# Side-chain chemistry at a nanobody interface with YjbR

How should a binder cover a surface where hydrophobic side chains lie beside amides and charges? Burying the former is favorable, but the latter need new partners when they lose water. The site considered here, on the bacterial putative cytoplasmic protein YjbR, poses this problem across its strands and helices. All structures and binding outcomes below come from computation rather than measurement.

Target sequence: MFFKIGGKIFMLSSELRGVPFINLKSDPQKSLLNQQIYPSIKPGYHMNKKHWISVYPGEEISEALLRDLINDSWNLVVDGLAKRDQKRLRPDSTVNQ

Starting nanobody: EVQLVESGGGVVQPGGSLRLSCAASGSTSSIIMYYWYRQAAGIERELIATIESNGRTHYVDSVKGRFTISRDNSENTMYLQMNSLRAEDTGLYYCAASTLRGFIVKHYWGQGTLVTVSS

Predicted starting complex, target first:
């Protein structure tokens, strides 16, 4: 299941062999750090592995952490929409919508 | 698991205001995000506003500054305050919500409430 804001995916909810997981956008440096700290956080499954993580169930993954990661993904996508809007206001380009 | 019911739609003159309500029932503590969508005749349903459970909001440009999405602390009710209404705002308005339970995310829709802005 894909979750979008402004036409952009910020969250993918899926299942692998009966095990649920969530794909989220993440800052590349933060992503690498989180993958080192949390065994259940891995590079994005079927997503760009630099900018996306997959979060799997694990004792170290609290609901609070998962909600924070979801919020971070949402913010990253929304910030990208703001940049597109700024480009649209410039006379020199047509941008994707 | 979650049911959403919109209300507050009606007929209003251009420049007028309406407040839409979205009452949620069921497993409402698992809601992480609320949405407002609208659908004009012959057009695909479009997302116009969101509010996260932490209160952070987002609006599309066509409604920014005119519409405000909010939540009531009496809980389980989301609002869309619509000011400075224009004819182009006419349409069927839907609330939606996303829930998180464990690692399962689900998306739920209301039935819609009609807003007509007539000159």
């Amino acid at each position: 299941m894909f979750f979008k804001i402004g036409g952009k995916i910020f969250m993918l909810s899926s299942e692998l062999r009966g095990v649920p997981f969530i794909n989220l956008k993440s800052d590349p440096q933060k992503s690498l750090l989180n993958q080192q700290i949390y065994p259940s956080i891995k590079p994005g499954y079927h997503m760009n592995k630099k900018h996306w993580i997959s979060v799997y169930p694990g004792e170290e993954i609290s609901e609070a952490l998962l909600r924070d990661l979801i919020n971070d993904s949402w913010n990253l996508v929304v910030d990208g929409l703001a940049k597109r809007d700024q480009k649209r206001l410039r006379p020199d380009s047509t941008v994707n919508q | 698991e979650v049911q959403l019911v919109e209300s507050g739609g009606g007929v209003v003159q251009p420049g007028g205001s309406l407040r839409l309500s979205c009452a949620a029932s069921g497993s409402t503590s698992s809601i992480i995000m609320y949405y407002w969508y609208r659908q004009a005749a012959g057009i695909e349903r479009e997302l116009i506003a969101t509010i996260e459970s932490n209160g952070r909001t987002h609006y599309v440009d066509s409604v920014k500054g005119r519409f405000t999405i909010s939540r009531d602390n009496s809980e389980n009710t989301m609002y869309l305050q619509m000011n400075s209404l224009r004819a182009e705002d006419t349409g069927l308005y839907y609330c939606a919500a996303s829930t998180l339970r464990g690692f399962i995310v689900k998306h739920y829709w209301g039935q819609g409430t009609l807003v007509t802005v007539s000159s």

The nanobody's CDR3 lies against the target's strands and nearby L66, while CDR1 and CDR2 gather around target W74 on a helix. Each trial mutates the parent, the best nanobody so far, and only improvements are carried forward.

## Trial 1: V105L

V105 in CDR3 rests against target F3, M11, S13 and I22. The leucine variant is predicted to bind more weakly. No reliable pose emerges, and the longer side chain may be too large for this space on the strands.

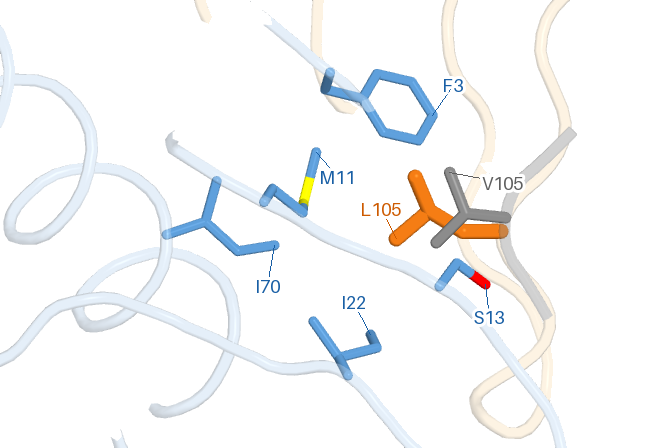
V105L near target F3, M11, S13 and I22, with the old side chain gray, the new one orange and target residues blue. Only one of the repeated predictions is pictured each time, with dashes for its possible hydrogen bonds; only those that persist from model to model count as bonds in the text.

## Trial 2: R56I+F103W

R56 in CDR2 touches target W74 and hydrogen-bonds to N75; F103 in CDR3 sits among target P20, I22, V55, Y56, P57, I61 and L66. The pair is predicted to impair binding. The pose is uncertain, and either the lost hydrogen-bond donor or the larger ring could be responsible.

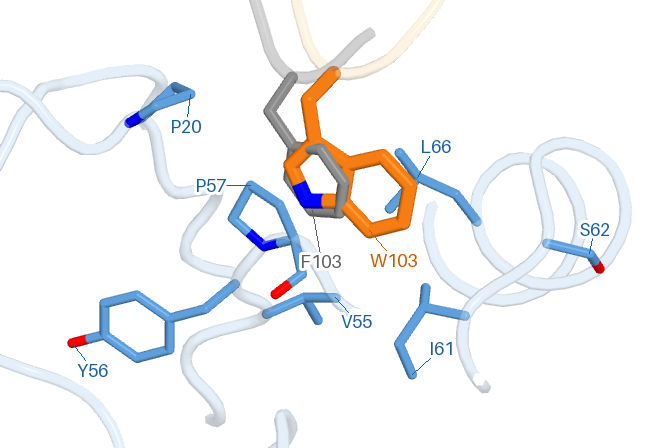
F103W with target P20, V55, Y56, P57, I61 and L66.

## Trial 3: S98R

S98 in CDR3 only grazes target F3. Arginine here is predicted to be neutral. In a shifted pose it reaches target F10 and W74 and hydrogen-bonds to N71, but binder M33, T50 and E52 lose contacts. Gains and losses appear to cancel.

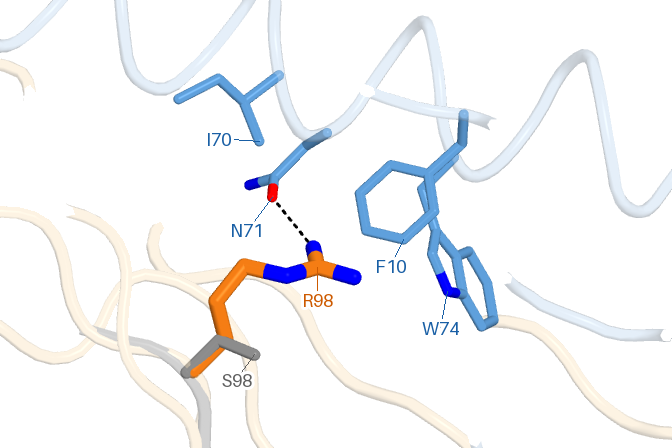
S98R with target F10, I70, N71 and W74, the parent superimposed on the new pose.

## Trial 4: K106I

K106 in CDR3 makes marginal contact with target F3. Its replacement by isoleucine is predicted to be deleterious. The variant cannot be placed with confidence, and so slight an original contact does not explain the loss.

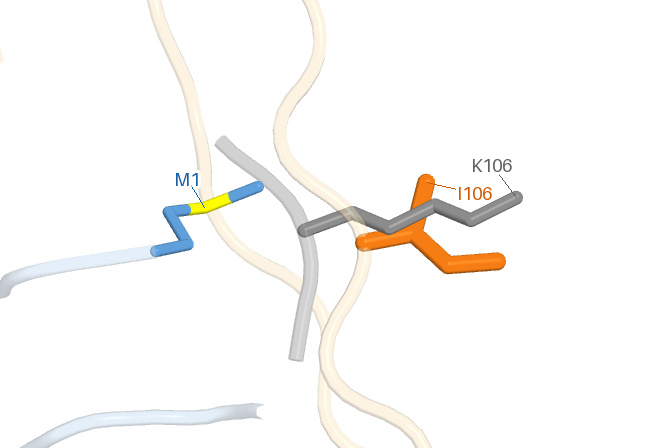
K106I with target M1.

## Trial 5: H58L

H58 in CDR2 lies against target I5 and W74. With leucine, predicted binding is about the same. The pose shifts so that L58 meets target W74 and V78, apparently trading one hydrophobic contact for another.

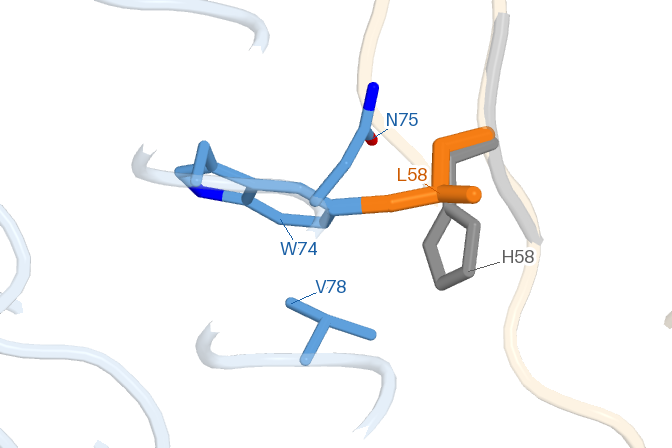
H58L with target W74, N75 and V78, the parent superimposed on the new pose.

## Trial 6: E52N

E52 in CDR2 leans on target W74. The asparagine variant is predicted to bind much more tightly and becomes the parent. N52 keeps the ring contact, binder T50 joins it, and binder S53 gains a hydrogen bond to target N71. A short, neutral amide probably costs less to bury than a carboxylate and lets the loop settle against the helix.

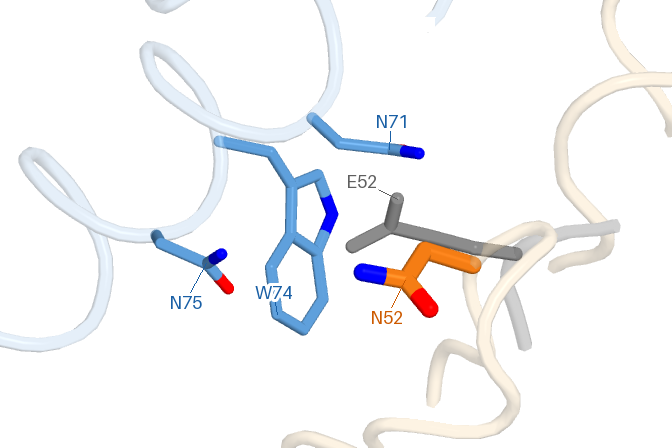
E52N with target N71, W74 and N75.

## Trial 7: K106H

In this parent, K106 has no persistent contact with the target. Histidine is predicted to be neutral. It likewise finds no partner, although the backbone of binder V105 gains a hydrogen bond to target S13. Given the result for isoleucine, position 106 may prefer polar residues.

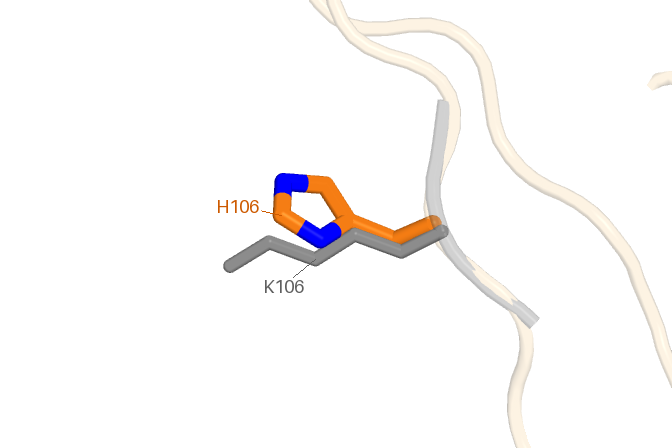
K106H, with no target residue close enough to draw.

## Trial 8: N52A+V105W

Binder N52 touches target W74, and binder V105 touches target F3, M11 and S13. Together the mutations are predicted to impair binding severely. No dependable pose remains. Crowding by tryptophan would agree with V105L, but removing the amide may also contribute.

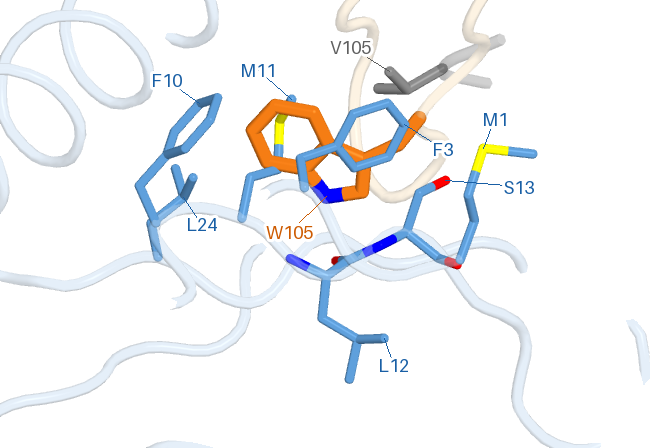
V105W superimposed on the parent's pose, near target F3, F10, M11 and S13.

## Trial 9: I31D

I31 in CDR1 just brushes target R67. Aspartate is predicted to be strongly deleterious, despite the neighboring positive charge. The complex is too uncertain for contacts to explain why; the mutation may disturb the loop itself.

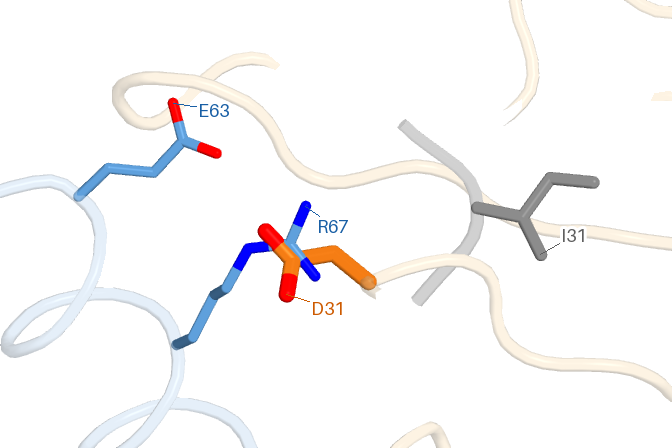
I31D superimposed on the parent's pose, near target E63 and R67.

## Trial 10: T50F+S98M

T50 in CDR2 contacts target I5 and W74, while binder S98 skims target F3. The double mutant is predicted to bind much more weakly. F50 keeps only target I5, M98 meets target F3 and M11, and binder I104 and V105 lose strand contacts. A bulky ring may fit poorly beside target W74, although the two effects cannot be separated.

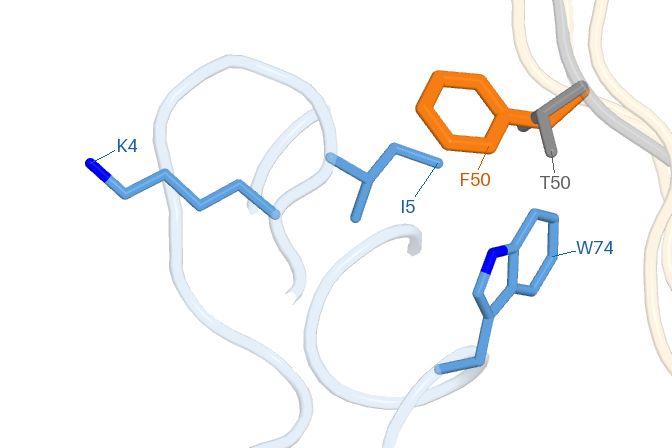
T50F with target K4, I5 and W74.

## Trial 11: S98D

Binder S98, at the fringe of target F3, now changes alone. Aspartate is predicted to improve binding and is carried forward. D98 makes fuller contact with F3, and framework D61 gains a salt bridge to target R88, while binder H58 leaves target W74. The new carboxylate has no evident charged partner, so the benefit may be indirect.

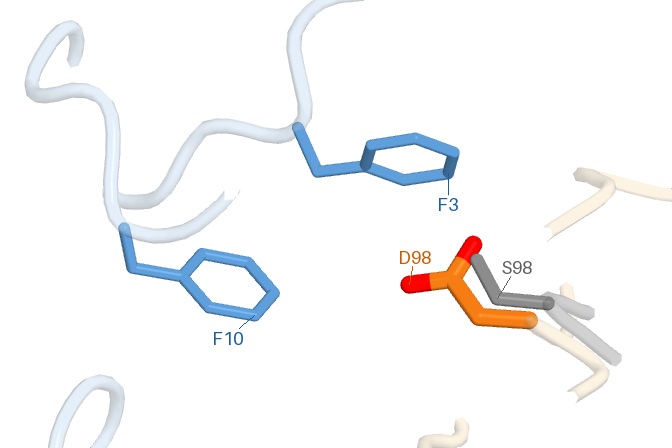
S98D with target F3 and F10.

## Trial 12: L100K+H107M

In CDR3, L100 rests on target L66 and I70, and H107 lightly touches target F3. This combination is predicted to be highly deleterious. It yields no trustworthy pose. Placing a charge against the hydrophobic helix face is a plausible cause, though H107M is not tested separately.

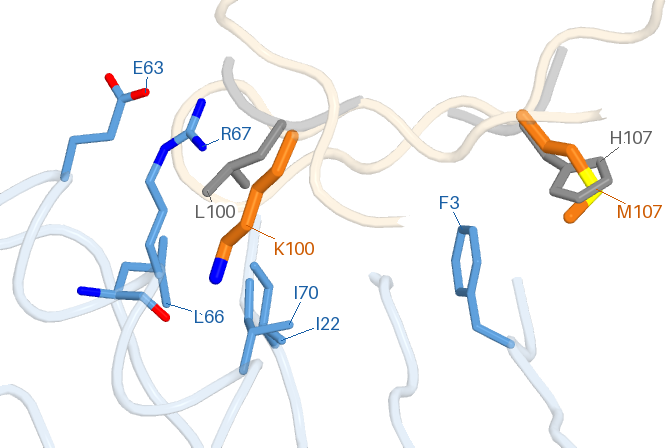
L100K+H107M superimposed on the parent's pose, near target F3, L66 and I70.

## Trial 13: T50R

Binder T50 sits against target W74. Arginine is predicted to impair binding greatly. It retains that contact and hydrogen-bonds to target N71, but binder R56 loses its bond to target N75, and binder H58 loses target L81. As T50F also suggests, a large residue here may displace its neighbors.

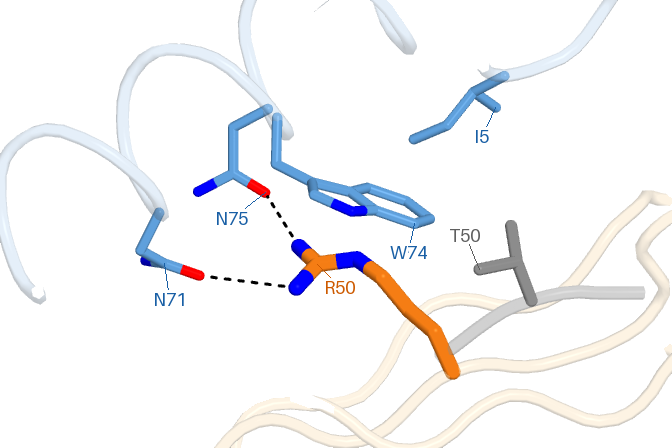
T50R with target I5, N71, W74 and N75.

## Trial 14: L100F

Binder L100 covers target L66 and I70. The phenylalanine variant is predicted to bind about as tightly as the parent. Its ring also reaches target E63 and R67, but binder S29 and R56 lose hydrogen bonds, which may offset the broader packing.

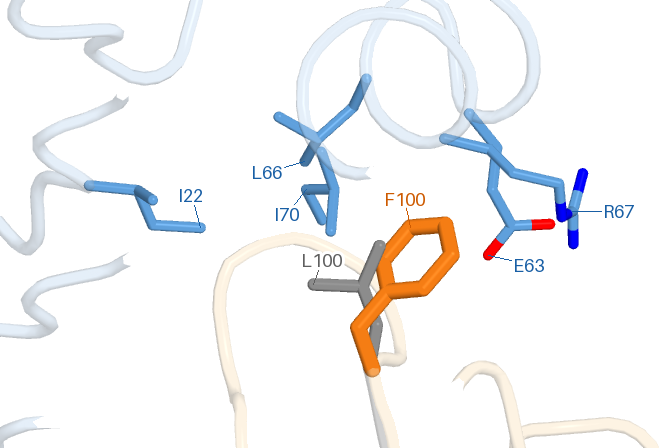
L100F with target E63, L66, R67 and I70.

## Trial 15: F103D

Binder F103 occupies the patch that includes target P20, V55, I61 and L66. With aspartate, the nanobody is predicted to bind far more weakly. No convincing pose is found, probably because a small, charged group cannot replace a ring in such nonpolar surroundings.

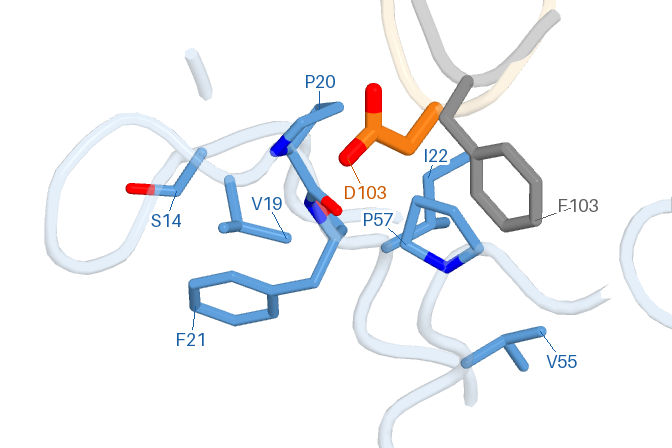
F103D superimposed on the parent's pose, near target P20, I22, V55 and P57.

## Trial 16: I104V+V105T

In CDR3, I104 touches target P20, and V105 touches target F3, M11, S13 and I22. The pair is predicted to be neutral. V104 loses steady contact, while T105 gives up target I22 but hydrogen-bonds to S13. Threonine's valine-like shape probably helps it fit.

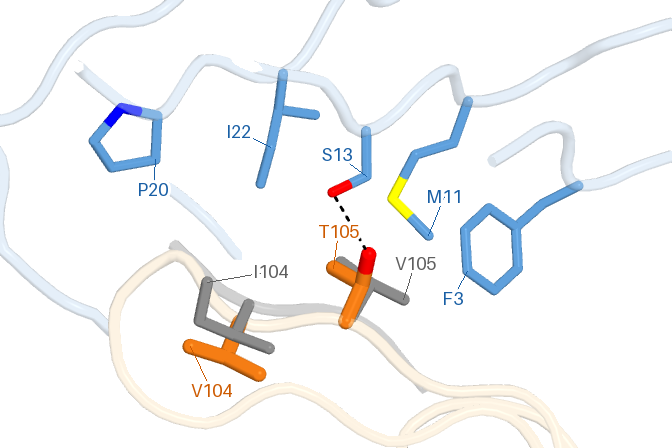
I104V+V105T with target F3, M11, S13, P20 and I22.

## Trial 17: M33I+F103Y

M33 in CDR1 contacts target F10 and W74, and binder F103 fills the patch around target V55. The combination is predicted to be beneficial and becomes the parent. I33 keeps the same partners, and Y103 keeps all but target I22. Binder H58 regains target W74 and the V105 backbone bonds to target S13, although binder K64 loses a salt bridge to target D85. The overall fit may be better, but neither mutation can be credited alone.

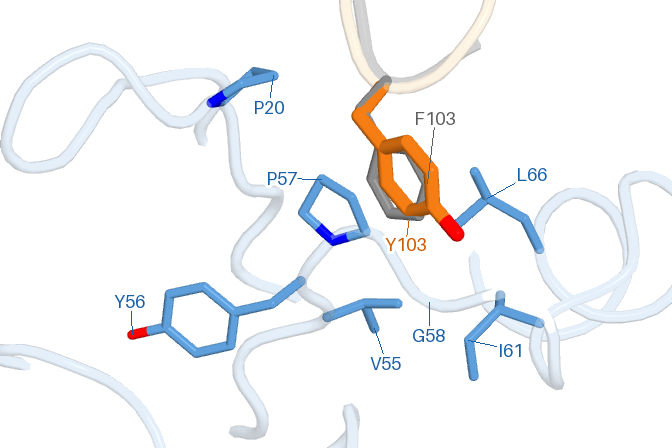
F103Y with target P20, V55, Y56, P57, I61 and L66.

## Trial 18: N52M

Binder N52 now touches target W74 and hydrogen-bonds to N75. Methionine is predicted to impair binding. It spreads over target I70, N71 and W74, but the amide's hydrogen bond disappears, as does that between binder S53 and target N71. Extra packing seems a poor exchange for these polar contacts.

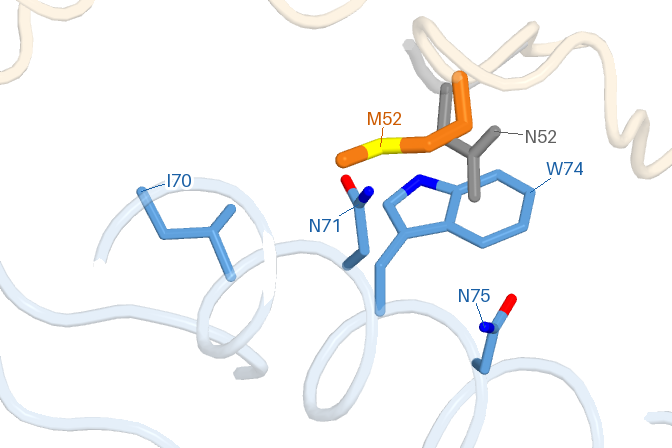
N52M with target I70, N71, W74 and N75.

## Trial 19: L100N+V105T

Binder L100 lies on target L66 and I70, while binder V105 contacts target F3, M11 and S13. The variant is predicted to bind much more weakly. Its pose is unresolved. Because V105T is tolerated in trial 16, albeit in another background, the polar residue at 100 is the likelier cause.

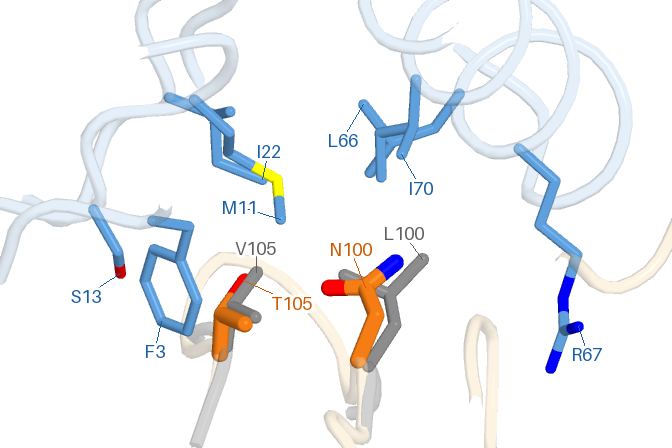
L100N+V105T superimposed on the parent's pose, near target F3, M11, S13, L66 and I70.

## M33I+E52N+S98D+F103Y

The best design of the series carries these four mutations. Its interface is modelled with confidence, and it is predicted to bind much more tightly than the starting nanobody.

Final sequence: EVQLVESGGGVVQPGGSLRLSCAASGSTSSIIIYYWYRQAAGIERELIATINSNGRTHYVDSVKGRFTISRDNSENTMYLQMNSLRAEDTGLYYCAADTLRGYIVKHYWGQGTLVTVSS

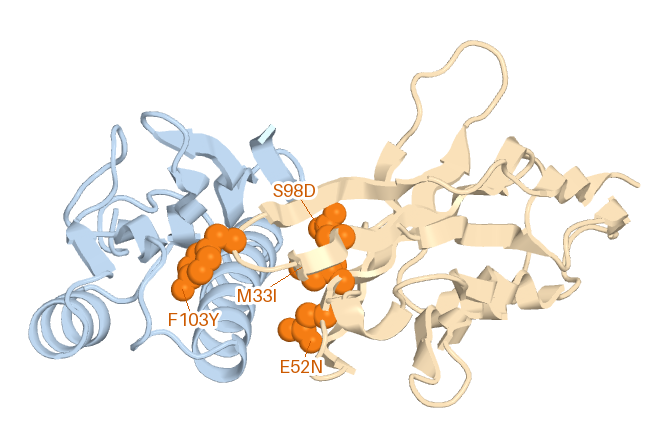
The final complex, with the target pale blue, the binder pale orange and side chains that differ from the start as orange spheres.

## What YjbR asks of a binder

Around target W74, the predictions favor compact side chains with well-placed polar groups. Binder I33 and T50 pack against the ring, while N52, S53 and R56 hydrogen-bond to target N71 or N75, and R56 also pairs with target D79. The clearest preference is at binder position 52, where asparagine outperforms both glutamate and methionine.

In CDR3, they favor leucine or phenylalanine at 100 against target L66 and I70, phenylalanine or tyrosine at 103 in the patch around target V55, and a valine-sized residue at 105 on the strands. Aspartate is preferred at 98, for reasons the contacts leave unclear.

The predictions argue against bulk at binder positions 50 and 105, aspartate at 31 or 103, and isoleucine at 106. Paired mutations also suggest avoiding polar or charged residues at 100. Added contacts alone are a poor guide, because a side chain that reaches more of the target can cost its neighbors their hydrogen bonds.